Engineer: The target is a DUF4276 family protein from Bacteroidales, possibly a single domain of it. The site spans a helix and neighbouring strands, mixing acidic and hydrophobic side chains.

The target sequence: MGNYVFLNICLYTEGTTDIRFLENIVQQTYERAAIQAYGEIDIELHVITIDKTGLNFTQQVLKAAQKAKQEYGATIICVHSDADSSSIDNTLNTKFVPAQRCLLEQENDSCSKILVNLIPVHMTEAWILADKRLLKQQIGTTLSDTELNLNKDPESISNPKQAIENAIRIARQNIVKRRRRNLGIGELYAPLGQLINIDQLMDLKSYRQFWDNVINSLKQLNLMRAN

The starting minibinder, 87 residues long: MEELKAELRRLLRSGGSKAEKKEAKRLGRRLLVRFMRANLDISSREELFRAFQKDMGLSEKEVAQVFASLSHLVNAFFSHRSAFRRN

Analyst: All structures and binding effects here are model predictions, and experiments might show something different. At the start, basic residues on binder helix 2 pair with target E40, D42 and E44, while helix 4 and the following loop lie against target E31, R32 and I35.

Engineer: Binder K25, on helix 2, has no lasting contact with the target. Does a K25→R candidate retain, exceed or fall short of the starting design's binding?

Analyst: It is predicted to exceed it, and becomes the incumbent. R25 forms a salt bridge with target E31, although binder N87 loses its hydrogen bond to the backbone of target A37. Arginine's longer reach and broad charged tip probably engage the carboxylate more readily.

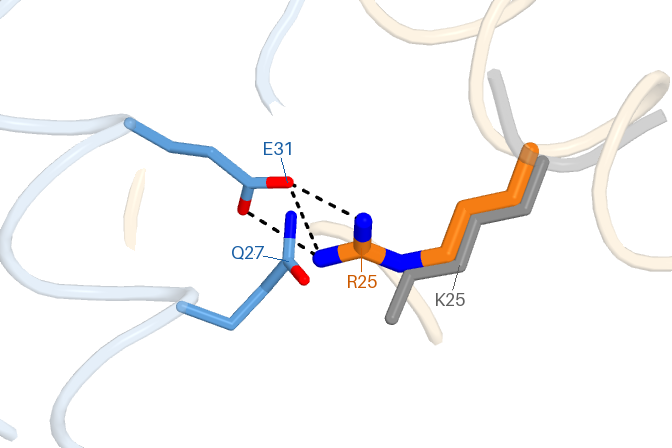
K25→R near target Q27 and E31, with the old side chain gray, the new one orange and target residues blue. Dashes in these pictures mark polar contacts in a single prediction; a bond that most other predictions lack is treated as absent in the text.

Engineer: One turn along, binder R29 rests against target E31 and forms salt bridges with E31 and D42. How would binding shift with R29→Y?

Analyst: It would probably not shift, so the incumbent stays. Y29 still lies against E31 and hydrogen-bonds to its backbone, but the salt bridges go, and binder V33 leaves target I35. The ring's interactions may roughly repay those losses.

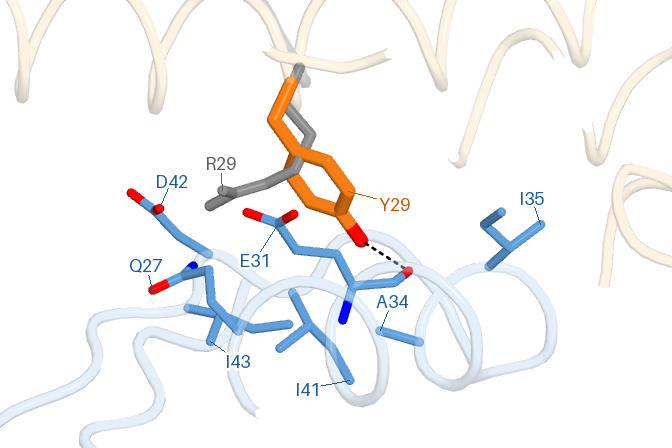
R29→Y with target residues including E31, I35 and D42.

Engineer: In the incumbent, V33 on helix 2 sits against target I35. Could V33→W weaken the interaction?

Analyst: Yes, it likely weakens it greatly, and valine stays. W33 lies against target E40 instead. Binder R37 loses its hydrogen bonds to the backbone of target I35 and G39, and binder S79 loses its bond to target D199. The bulky indole seems to disturb how the binder seats.

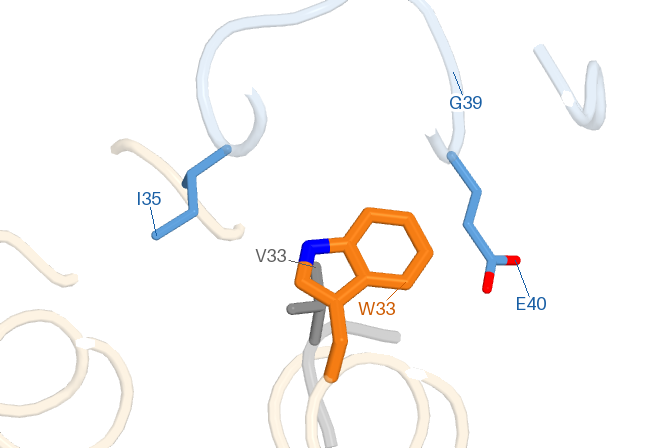
V33→W with target I35, G39 and E40.

Engineer: Back to binder R25 and its salt bridge with target E31. Is complex formation favoured or disfavoured by R25→H?

Analyst: Neither, in the prediction, so arginine remains. H25 touches E31 and hydrogen-bonds to it. Binder L73 gains contact with target R32, while binder R29 loses its E31 salt bridge and binder R37 its bond to target G39. A well-placed hydrogen bond can apparently stand in for the charge pair.

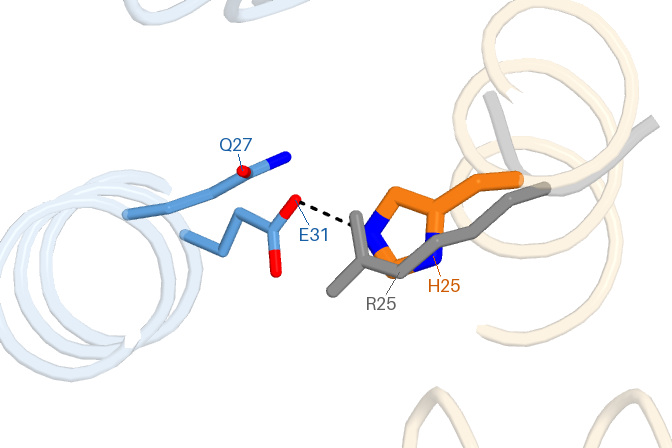
R25→H with target Q27 and E31.

Engineer: Binder R30, on helix 2, leans on target Y4 and pairs with target E40. Does R30→K leave affinity intact?

Analyst: Yes, predicted affinity is intact, and the incumbent keeps R30. Lysine trades those contacts for a salt bridge with target D42, and binder R37 loses its bond to target G39. With acids so close together, a positive side chain can probably change partners at little cost.

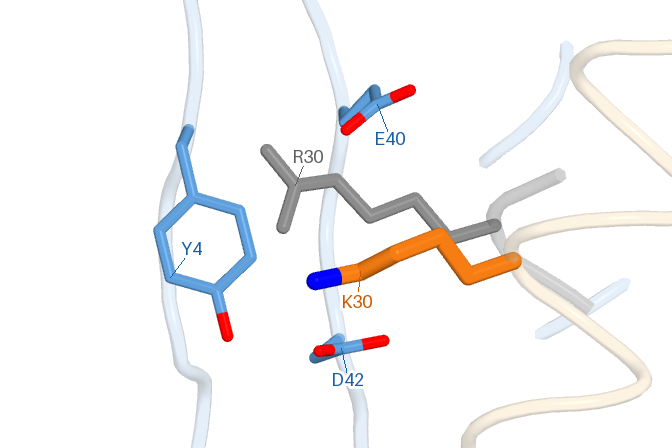
R30→K with target Y4, E40 and D42.

Engineer: On helix 4, binder L73 contacts target I35. Evaluate the effect of L73→Y on affinity.

Analyst: Predicted affinity decreases, so the replacement is dropped. Y73 reaches target E31 as well as I35, but binder R29 loses its packing and salt bridge with E31, and binder V33 comes off I35. The large ring may crowd the region where both binder helices meet the target.

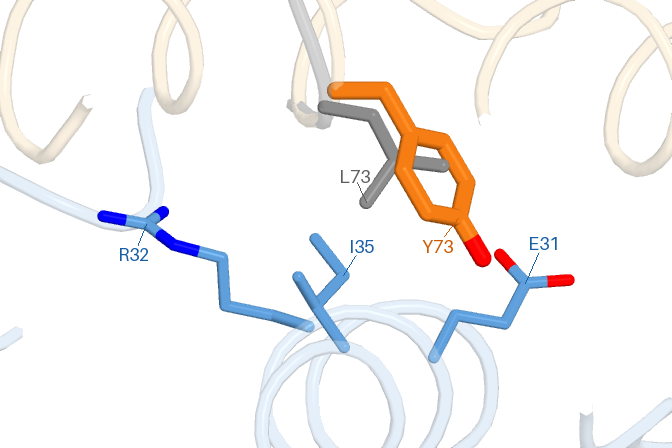
L73→Y with target E31, R32 and I35.

Engineer: Take the same leucine against target I35. Does L73→I retain, exceed or fall short of the incumbent's binding?

Analyst: It should exceed it, making K25→R/L73→I the incumbent. I73 contacts target E31 and I35. Binder R29 exchanges its E31 salt bridge for a hydrogen bond to that residue's backbone, and binder V33 leaves I35. Tyrosine reaches the same target residues, so isoleucine's compact, branched shape is the likelier advantage.

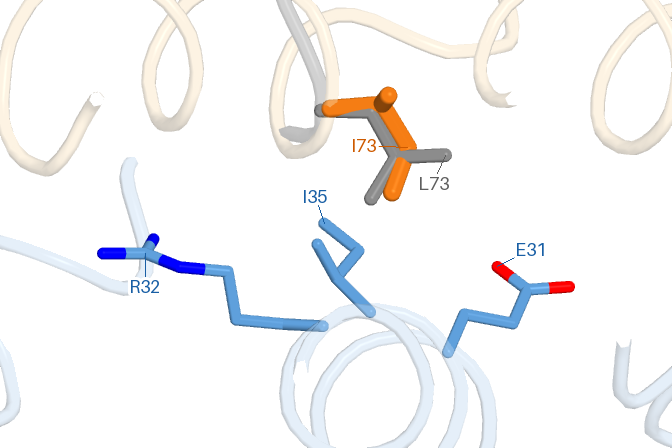
L73→I with target E31, R32 and I35.

Engineer: Binder R29 now rests on target E31, hydrogen-bonds to the backbone of E31 and I41, and pairs with D42. How would binding shift if this incumbent took on R29→Y?

Analyst: It would probably strengthen, and Y29 is carried forward. Tyrosine keeps the packing and backbone bond at E31, giving up the links to I41 and D42, while binder R37 gains a bond to the backbone of target A37. This replacement is neutral alongside L73, so its value depends on position 73. Perhaps arginine is cheaper to replace once its E31 salt bridge is already gone.

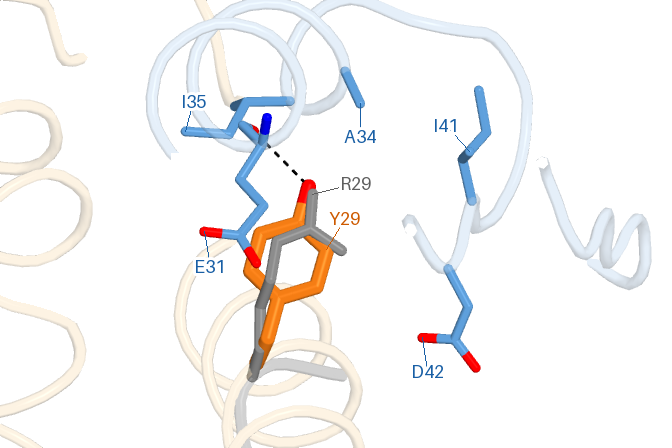
R29→Y with target residues including E31, I41 and D42.

Engineer: Binder L70, on helix 4, makes no consistent contact with the target. Could L70→Y weaken the interaction?

Analyst: Yes, a large loss is predicted, so leucine stays. Y70 only grazes target E31. Binder R26 gains contact with target I43, and binder H80 stops packing against target R32. These small changes hardly explain the size of the loss; leucine may support the binder's own fold.

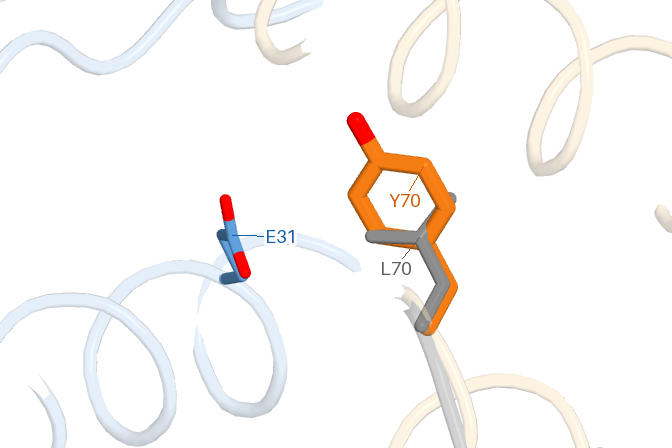
L70→Y with target E31.

Engineer: Binder R26, on helix 2, lies across target F6 and D42 and forms a salt bridge with D42. Is complex formation favoured or disfavoured by R26→L?

Analyst: Disfavoured, as modelled, and R26 remains. Leucine merely brushes target F6, D42, I43 and E44. It cannot pair with the acid and is probably too short to lie snugly on the strands.

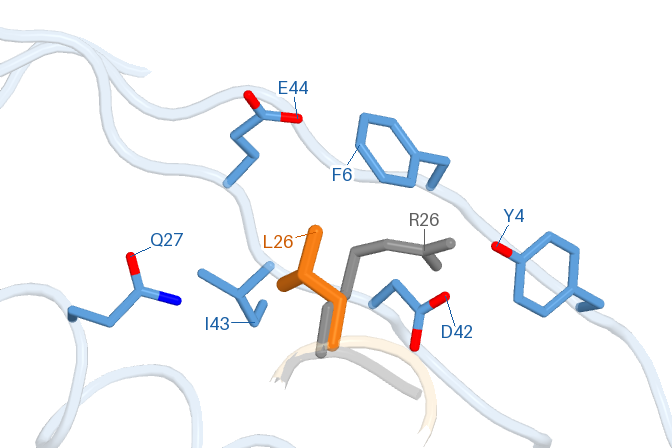
R26→L with target residues including F6, D42, I43 and E44.

Engineer: The binder's terminal residue, N87, has only a glancing contact with target R225. Does N87→Y leave affinity intact?

Analyst: Yes, it is expected to, and the incumbent is unchanged. Y87 skims R225 just as lightly. This loop end is probably too loosely engaged for the ring to matter.

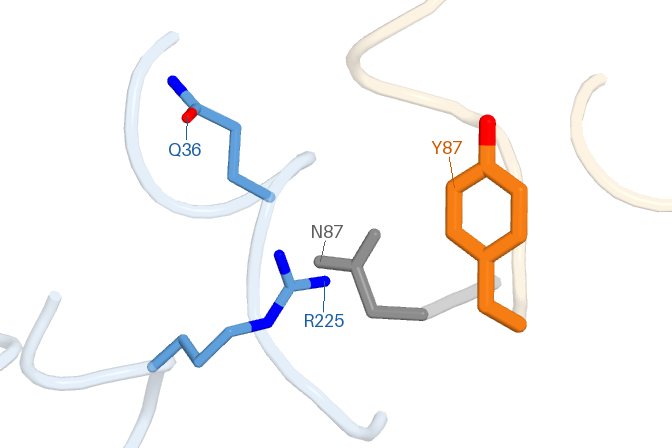
N87→Y with target Q36 and R225.

Engineer: Binder H72, on helix 4, nestles against target Q28, E31 and I198 and hydrogen-bonds to E31. Evaluate the effect of H72→Y on affinity.

Analyst: Computed affinity decreases sharply, so histidine stays. Y72 keeps the same partners and the hydrogen bond. Binder I73 loses contact with target E31, while binder V33 regains target I35. The contacts do not account for so large a drop, though the bigger ring may fit poorly.

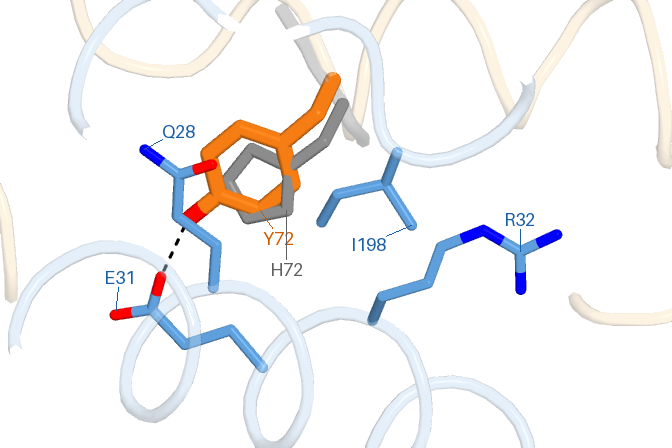
H72→Y with target Q28, E31, R32 and I198.

Engineer: Binder I73 touches target E31 and I35. Does I73→V retain, exceed or fall short of the incumbent's binding?

Analyst: It is predicted to retain it, and I73 is kept. Valine holds I35 but loses E31, and binder R37 loses its bond to target A37. Both side chains branch at the beta carbon, which suggests that shape matters more here than reaching E31.

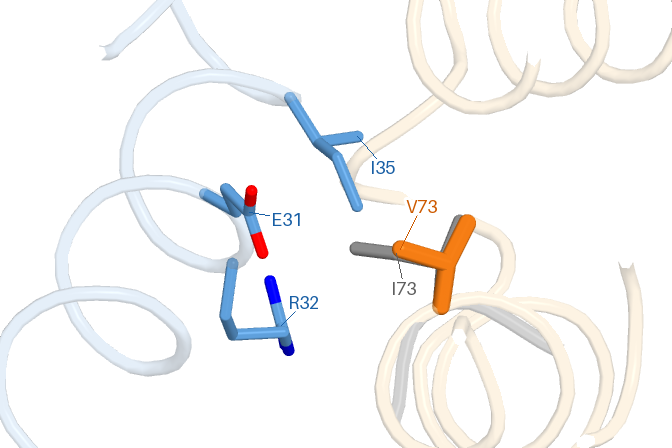
I73→V with target E31, R32 and I35.

Engineer: Binder R25 still pairs with target E31. How would binding shift with R25→K, now that Y29 and I73 are present?

Analyst: It would likely weaken, so arginine stays. Lysine scarcely reaches E31, and binder H72 and H80 lose their packing against target I198 and R32, respectively. Given the tolerance for histidine, a steady interaction with E31 appears to count for more than positive charge alone.

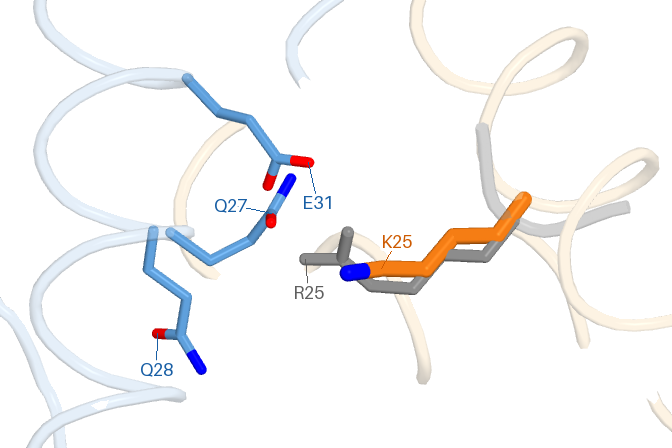
R25→K with target Q27, Q28 and E31.

Engineer: Binder F84, in the loop after helix 4, rests on target I35. Could F84→L weaken the interaction?

Analyst: Yes, it likely does, and phenylalanine remains. L84 still contacts I35, but binder H80 no longer packs against target R32. The broader aromatic side chain may cover I35 better and help position the loop.

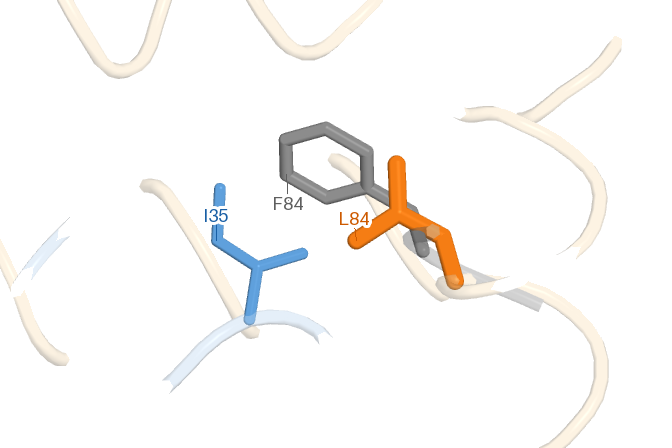
F84→L with target I35.

Engineer: Which candidate ranks highest overall?

Analyst: K25→R/R29→Y/L73→I, which is predicted to bind far better than the start and has a confidently modelled interface.

Its sequence: MEELKAELRRLLRSGGSKAEKKEARRLGYRLLVRFMRANLDISSREELFRAFQKDMGLSEKEVAQVFASLSHIVNAFFSHRSAFRRN

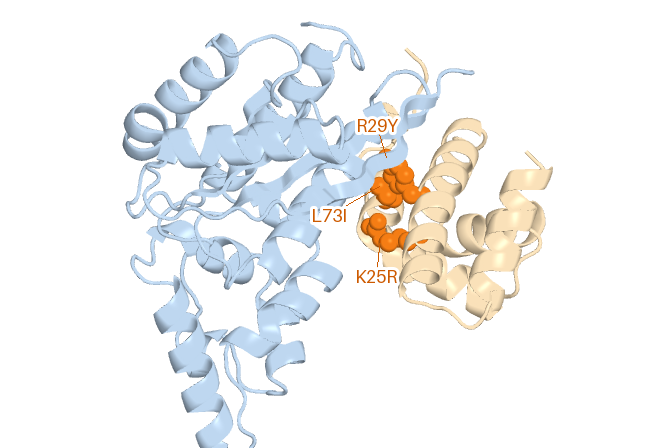
The final complex, with the target pale blue, the binder pale orange and the side chains of K25→R/R29→Y/L73→I as orange spheres.

Engineer: What does this target want from a binder?

Analyst: The predictions favour surrounding target E31 and covering target I35. On the binder, that means arginine at 25, with histidine comparable where tried, histidine at 72, a compact beta-branched residue at 73 and phenylalanine at 84. Tyrosine at 29 helps alongside I73 but is neutral alongside L73.

Along the target's acidic strands, they favour positive side chains. Binder R26 pairs with D42, and position 30 accepts arginine or lysine. Binder K22 and R34 also form salt bridges, and R37 and H80 supply hydrogen bonds, though no replacement tests them.

They disfavour extra bulk, such as tryptophan at binder position 33 or tyrosine at 70, 72 or 73, even where the new ring keeps or adds contacts. They also disfavour lysine at 25 and leucine at 26 or 84, where the longer or broader side chain appears to fit better.